Engineer: The target is nucleoside triphosphate pyrophosphatase from Brevibacterium: MNTIVTVLASSSPSRLSLLRQAGIEPVVIRPQVDENAVVEEVSPQSVIDEVALLAQTKAHAVITALAQDPHEDLVGTADTCVLIACDSLLELNGESVGKPGNAQATAEVWKRLRGKSAVLHTGHCIALLRRGRAGWDLIDQADAVGSTTLHTADISEEEIAAYCKTGEPFHVAGALTIDGYGAAFVKSLEGDHTNVIGLSIPLARTLVTGLGISWPKLWKITST

The starting minibinder is: MSEESRKRTNRFIRIFARGLEIYIERHKITDPEDRREAQKMFDGIFSVLFKAHMEELEKEEAQ

Predicted starting complex, target first:
């Protein structure tokens, strides 16, 4: 009996929620990556290159852990693993905007972001692993960056302050998410909305399919 | 990737992961924060070296 486990190499609650909404119940293995140190060492040339690099770094941190330990307590006895790692950054006027971290930084981002267009880039690294003797072996890997344009509303100082009070924007790339309070502040999108949330489901399907796995094989079907 | 390239890649991954274990052991790094910092340093180095490894495999397969 061949079973496939999906591993999400991410600390993001939004990415976990996206996979669950898509019918996938992943095992979460959180990568421990010094993102600033990696970016400094590699010096990526663009926001797109940066999110691709960081998604790959997160994937490889979990791949190396799985190479040394099968993690049977988490992944069970499956013989095949599809590992998904992502990184998201907002590009505004050619600059990357990550997680602002607090109310003051969030407000500063929104003063530049309101009434503008920006691009949310999400790097994807998806790895196909097979159970070996000591742990998991990497079979193949597929990488891509999803990019979605957002057009924001020209919100007031009072609305920015109220959004900060929710705490929602502090820990999301670009101080904005479309699946909560911030939904009202996005006028429109050009492209895939799941990419803005943190993981492009249709791009993930394309990458998984390219690795030789039919996307429905990842579904957890709970009713008949 | 080819079976030979896959075997070489997994050997690279395992050797690198083992290198971190040896580094921690030989330097007697026992503090959890210091272990996390060692791990982060190795992940940065891994990203550079793994990219170079994959590029070399691609050149070899194109020949």
């Amino acid at each position: 009996m061949n079973t496939i486990v999906t591993v999400l190499a991410s600390s993001s609650p939004s990415r976990l929620s996206l996979l669950r909404q898509a019918g996938i119940e992943p095992v979460v293995i959180r990568p421990q990556v010094d993102e600033n140190a990696v970016v400094e060492e590699v010096s990526p040339q663009s926001v797109i290159d940066e999110v691709a690099l960081l998604a790959q770094t997160k994937a490889h941190a979990v791949i190396t852990a799985l190479a040394q330990d099968p993690h049977e307590d988490l992944v069970g006895t499956a013989d095949t693993c599809v590992l998904i790692a992502c990184d998201s950054l907002l590009e505004l006027n050619g600059e990357s905007v990550g997680k602002p971290g607090n109310a003051q930084a969030t407000a500063e981002v929104w003063k530049r972001l309101r009434g503008k267009s920006a691009v949310l880039h999400t790097g994807h690294c998806i790895a196909l692993l097979r159970r070996g003797r000591a742990g998991w072996d990497l079979i193949d890997q597929a990488d891509a960056v999803g990019s979605t344009t957002l057009h924001t509303a020209d919100i007031s100082e009072e609305e920015i302050a109220a959004y900060c009070k929710t705490g929602e924007p502090f820990h999301v790339a670009g101080a904005l998410t479309i699946d909560g309070y911030g939904a009202a502040f996005v006028k429109s999108l050009e492209g895939d909305h799941t990419n803005v949330i943190g993981l492009s489901i249709p791009l993930a399907r394309t990458l998984v399919t390219g690795l030789g796995i039919s996307w429905p094989k990842l579904w957890k079907i709970t009713s008949t | 990737m080819s079976e030979e390239s896959r075997k070489r890649t997994n050997r690279f991954i395992r050797i690198f992961a083992r290198g971190l274990e040896i580094y921690i052991e030989r330097h007697k790094i026992t503090d959890p924060e210091d272990r996390r910092e060692a791990q982060k340093m190795f992940d940065g180095i891994f990203s550079v070296l793994f990219k170079a490894h994959m590029e070399e495999l691609e050149k070899e397969e194109a020949q």

Every structure and binding effect discussed here is a computed prediction, and none is a measurement.

In the first trial, indicate whether R14F with G44P raises, lowers or preserves binding.

Analyst: It lowers predicted binding sharply. Binder R14, in the first helix, forms a salt bridge with target D137 and a hydrogen bond to the backbone of target A67, while G44, in the second helix, just brushes target V38. The mutant cannot be placed reliably on the target. Phenylalanine cannot make arginine's polar bonds, and proline tends to disrupt a helix, so either could be responsible. The starting design remains the parent.

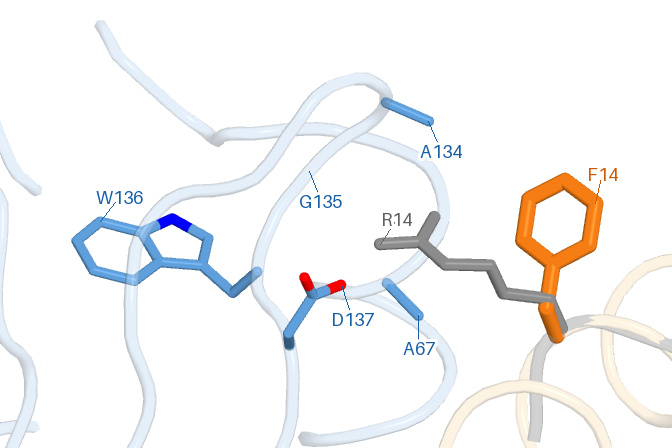
R14F beside target A67, A134, G135, W136 and D137, with the old side chain gray, the new one orange and target residues blue. Dashes in these pictures mark polar contacts in a single prediction; the description keeps to bonds found in a majority of the models.

Engineer: Compared with the parent, does the D43S version bind better?

Analyst: Yes, predicted binding improves greatly. D43, in the binder's second helix, only grazes target Q32, V33, T57 and A61. Serine hydrogen-bonds to the backbone of Q32, and binder Q39 now rests against that residue too. A small, neutral hydroxyl probably suits this loop better than a charge with no partner. This becomes the parent.

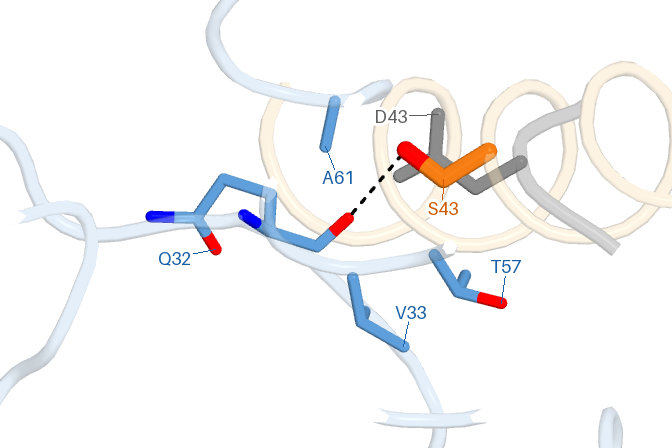
D43S with target Q32, V33, T57 and A61.

Engineer: Suppose I say R18Q would impair recognition of the target. True?

Analyst: True, it is predicted to be badly impaired. Both arginine and glutamine at this first-helix position make only slight contact with target Q68. Elsewhere, binder F46 loses touch with target T64, but these changes hardly explain so large a drop. R18 stays.

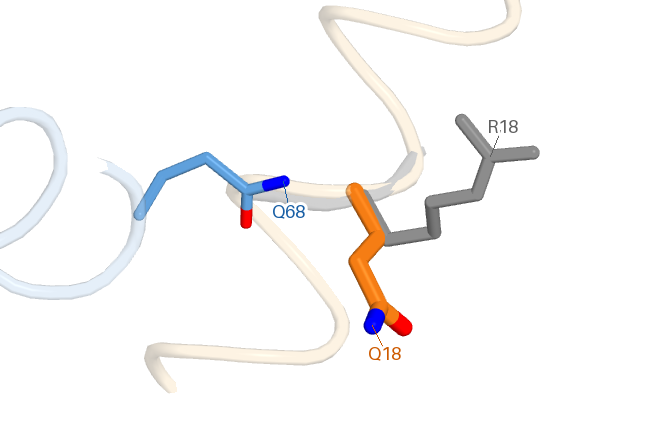
R18Q with target Q68.

Engineer: Does the variant with I13F and G44V retain less affinity than the parent?

Analyst: No, it is predicted to hold more. In the first helix, I13 lies against target I63, T64 and L138; phenylalanine keeps those and reaches H60. Where glycine skimmed target V38, valine meets A37 and E41. Binder S43 moves its hydrogen bond to the backbone of target D34, and binder S47 loses its bond to target T57. Both larger hydrophobic side chains plausibly fill space, though their contributions cannot be separated. Both go into the parent.

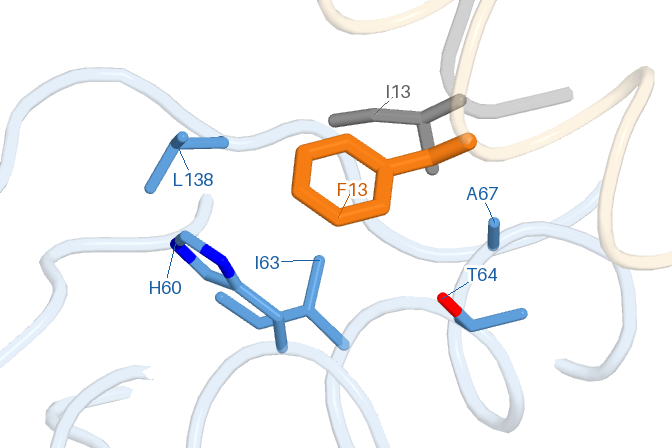
I13F with target H60, I63, T64, A67 and L138.

Engineer: What is the net effect of altering the parent with R6S and R14Y?

Analyst: A large predicted loss. Binder R6, early in the first helix, lies along target L138 and I139, which the short serine scarcely reaches. Tyrosine at 14 trades the D137 salt bridge and A67 contact for contacts with target Q68 and A134. Both trials with an aromatic here fare badly, suggesting that the charge matters, but each includes a second mutation. Both arginines stay.

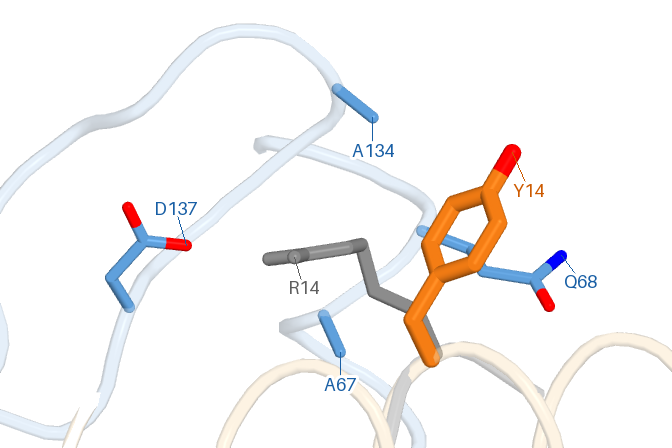
R14Y with target A67, Q68, A134 and D137.

Engineer: If the binder carried R36E, would its binding get stronger?

Analyst: No, predicted binding stays about the same. Arginine and glutamate both lean on target Q32 from the second helix. Since reversing the charge makes little difference, this contact probably does not depend on it. The parent keeps R36.

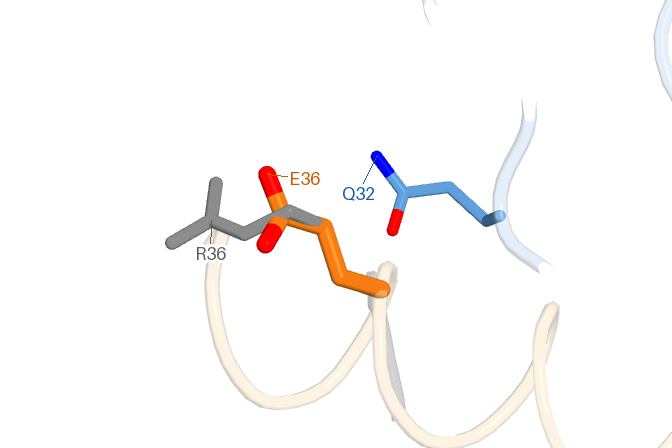
R36E with target Q32.

Engineer: Does F13V with S43G raise, lower or preserve binding?

Analyst: It lowers predicted binding. Valine loses the ring's contact with target H60 and only grazes I63, T64 and L138. Glycine gives up serine's contact with target V33 and its bond to the D34 backbone. New polar contacts, including a salt bridge from binder R6 to target D140, apparently fail to compensate. Either truncation could account for the loss, and neither is kept.

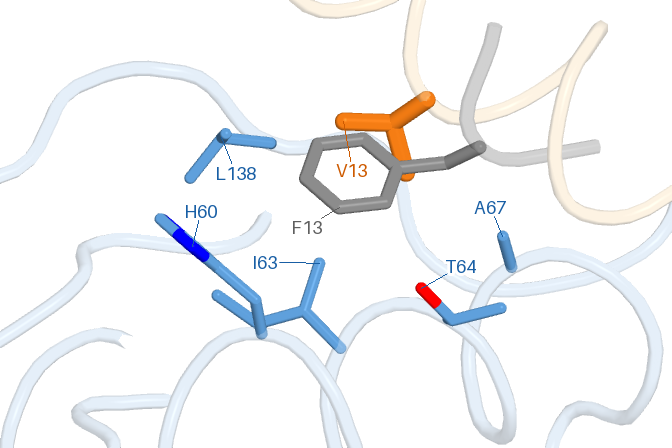
F13V with target H60, I63, T64, A67 and L138.

Engineer: Is binding improved in the version with N10I and F13Y?

Analyst: No, it declines steeply in the prediction. Binder N10, in the first helix, touches target D137 and L138 and hydrogen-bonds to the L138 backbone. Isoleucine still touches L138, but its side chain cannot make that bond. Tyrosine at 13 leaves target T64 and hydrogen-bonds to Q141, and the whole binder settles differently. The lost backbone bond or the added hydroxyl may drive that move. The parent stands.

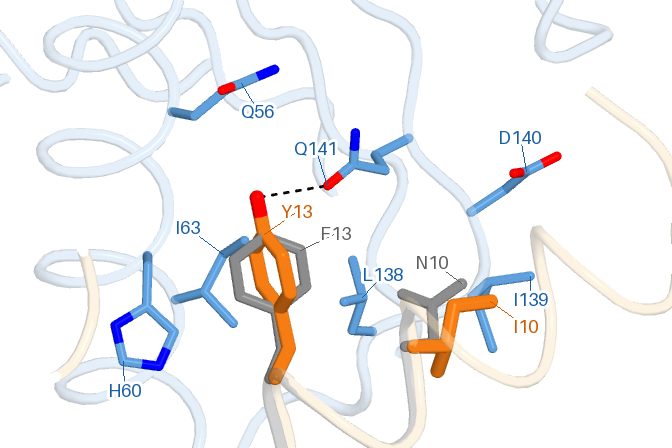
F13Y and N10I, with the old binder overlaid on the new pose, near target Q56, H60, I63, L138, I139, D140 and Q141.

Engineer: V48Y would impair recognition. Is that true?

Analyst: Not true; predicted recognition stays steady. V48, in the second helix, sits against target E41. Tyrosine keeps that contact and adds a hydrogen bond, but binder V44 loses E41 and binder R6 loses target L138. The gains and losses may cancel. V48 stays.

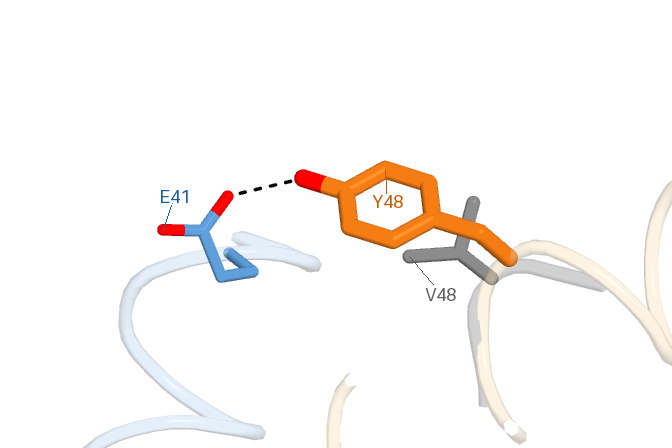
V48Y with target E41.

Engineer: Does the R18S variant retain less affinity than the parent?

Analyst: Yes, it is predicted to retain less. Serine hydrogen-bonds to target Q68, which arginine only brushes, and binder R14 gains a backbone hydrogen bond with Q68 too. The contacts therefore do not explain the decline. With glutamine also unfavorable, arginine's length or charge may matter in a less direct way. It is retained.

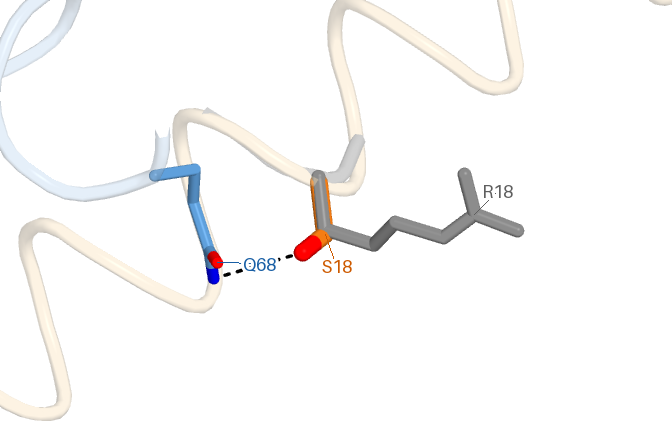
R18S with target Q68.

Engineer: What is the net effect of S47F?

Analyst: No net effect is predicted. From the second helix, serine lightly touches target V38 and V42. Phenylalanine nestles against V42 and L53, while binder R6 loses target L138. This hydrophobic patch seems to accept a ring without rewarding it, so the parent is unchanged.

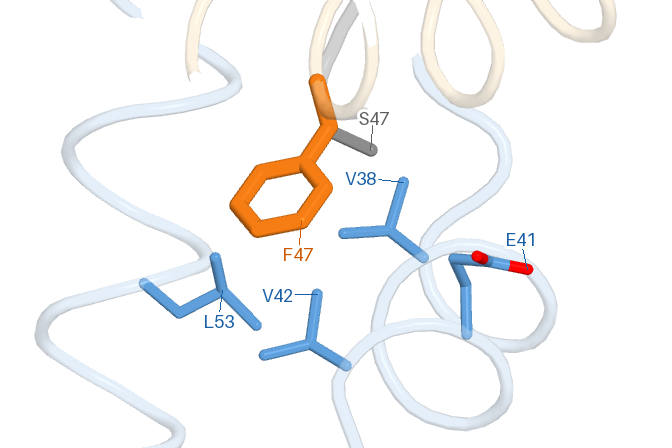
S47F with target V38, E41, V42 and L53.

Engineer: Would binding get stronger with R36W?

Analyst: No, it is expected to weaken instead. Tryptophan keeps arginine's contact with target Q32 and adds target R30, but binder K40 loses Q32. Given that glutamate is tolerated, the likelier problem is a bulky, rigid ring beside this polar stretch. R36 remains.

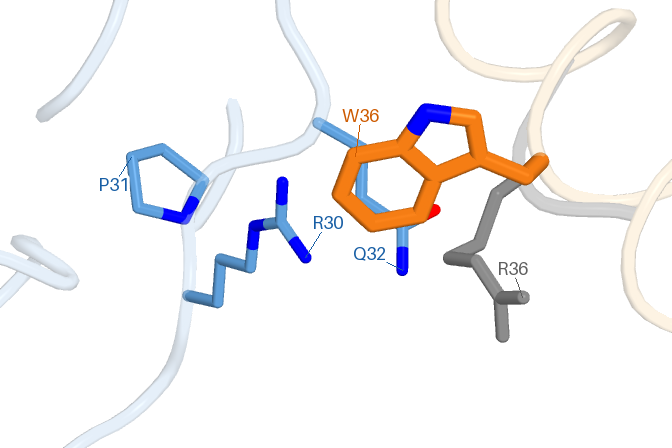
R36W with target R30, P31 and Q32.

Engineer: Tell me whether N10S raises, lowers or preserves binding.

Analyst: It lowers predicted binding considerably. Serine still touches target L138, but loses asparagine's bond to that backbone and its contact with D137. The binder repositions, with its R6 leaving target L138 and I139 for D140, and its F13 leaving target T64. This single mutation suggests that asparagine helps hold the first helix in register along the target strand. N10 stays.

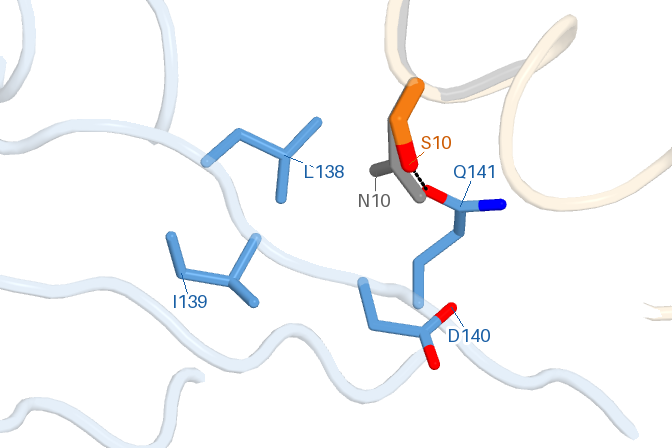
N10S, with the old binder overlaid on the new pose, near target L138, I139, D140 and Q141.

Engineer: Against the parent, does N10S combined with F46A improve binding?

Analyst: No, predicted binding declines, though less than with N10S alone. Here serine does bond to the target L138 backbone, yet still lacks the D137 contact, so that bond alone seems insufficient to replace asparagine. In the second helix, alanine gives up the contact F46 makes with target H60, while binder F16 reaches target T64 and binder V44 reaches target V38. Removing the ring may give the binder room to adjust. Neither mutation is kept.

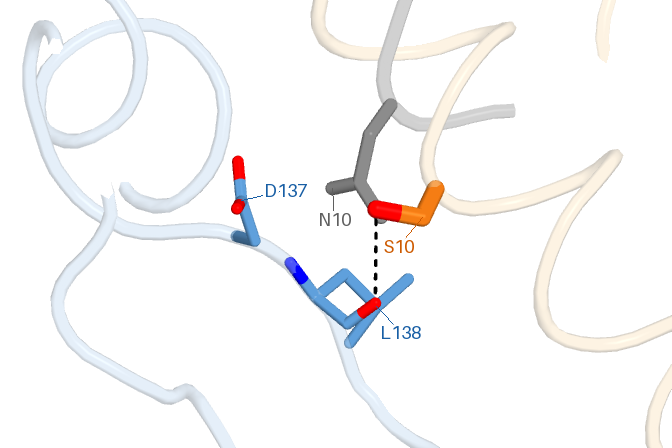
N10S with target D137 and L138.

Engineer: Would it be true to say F46L impairs recognition?

Analyst: Not true; recognition is predicted to improve. Leucine preserves phenylalanine's contact with target H60. As in the alanine-containing variant, binder F16 gains target T64, binder V44 gains target V38, and binder F13 loses T64. A somewhat smaller hydrophobic side chain may let the helices settle while still covering H60. This is the new parent.

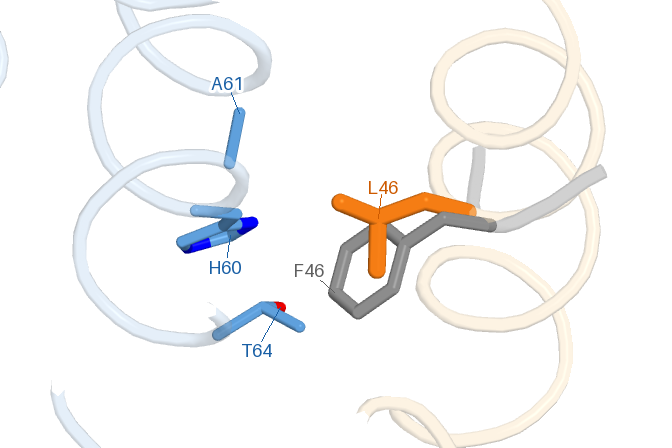
F46L with target H60, A61 and T64.

Engineer: Does Q39E leave less affinity than the parent has?

Analyst: No, predicted affinity is about the same. Glutamine and glutamate are similar in shape, and both rest on target Q32 from the second helix. As at binder position 36, a negative charge appears tolerated. The parent keeps Q39.

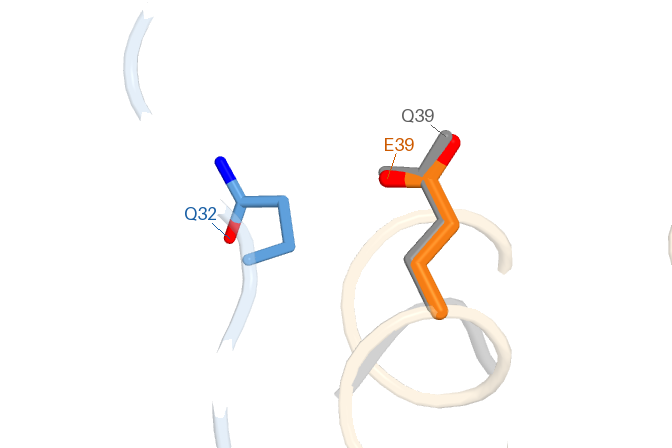
Q39E with target Q32.

Engineer: What is the net effect of A17G with E58K?

Analyst: Essentially none is predicted. A17, in the first helix, fits against target T64 and Q68, which glycine only skims. Binder F16 loses T64, while binder L46 gains target A61 and binder R14 gains a backbone hydrogen bond with Q68. Position 58, late in the second helix, has no lasting contact with the target as either glutamate or lysine. Neither mutation is adopted.

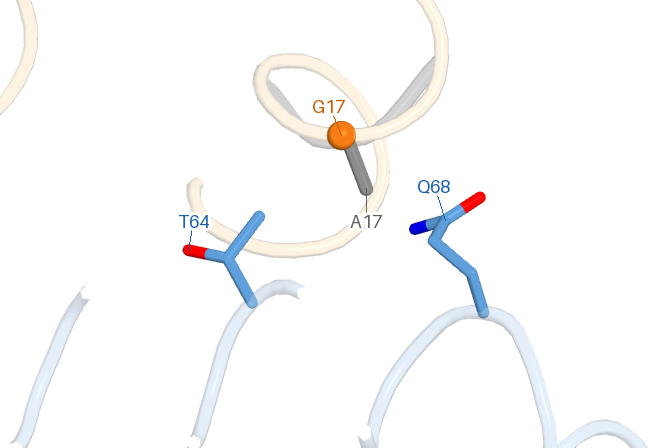
A17G with target T64 and Q68.

Engineer: If the binder carried A17G alone, would binding get stronger?

Analyst: No, predicted binding again stays about level. Contact with target T64 and Q68 fades, and binder F16 loses T64 as before. The alanine methyl seems to contribute little, and the matching outcomes suggest that E58K is neutral too. A17 stays.

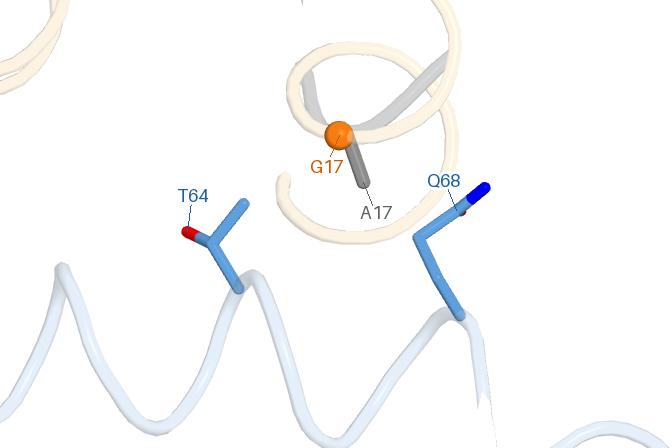
A17G alone with target T64 and Q68.

Engineer: Which design is best overall?

Analyst: The one carrying I13F, D43S, G44V and F46L. It is predicted to bind far better than the start, with a confidently modelled interface.

Its sequence is: MSEESRKRTNRFFRIFARGLEIYIERHKITDPEDRREAQKMFSVILSVLFKAHMEELEKEEAQ

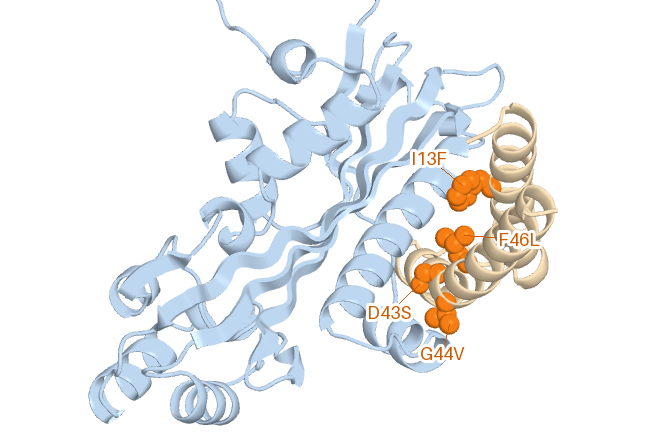
The final complex, with the target pale blue, the binder pale orange and side chains that differ from the start as orange spheres.

Engineer: What does this target want from a binder?

Analyst: On the binder's first helix, the predictions favor polar residues along the target's strand: asparagine at 10 to bond with the L138 backbone, and probably arginines at 14, paired with D137, and at 6, against I139. They also favor arginine at 18, for reasons the contacts leave unclear. Phenylalanine at 13 appears to suit target H60 and I63, although its advantage appears only together with valine at 44.

On the second helix, they favor a small hydroxyl at 43 for the backbone of the target's Q32 to D34 loop, valine at 44 against target A37, V38 and E41, and leucine at 46 against target H60. Binder positions 17, 39, 47, 48 and 58 tolerate the replacements tried, and 36 accepts either charge.

The predictions argue against aspartate at 43, tryptophan at 36 and replacing N10 or R18. Paired mutations also cast doubt on aromatics at 14, serine at 6, proline at 44, glycine at 43 and valine or tyrosine at 13. An extra hydrogen bond or a larger ring does not by itself bring better predicted binding.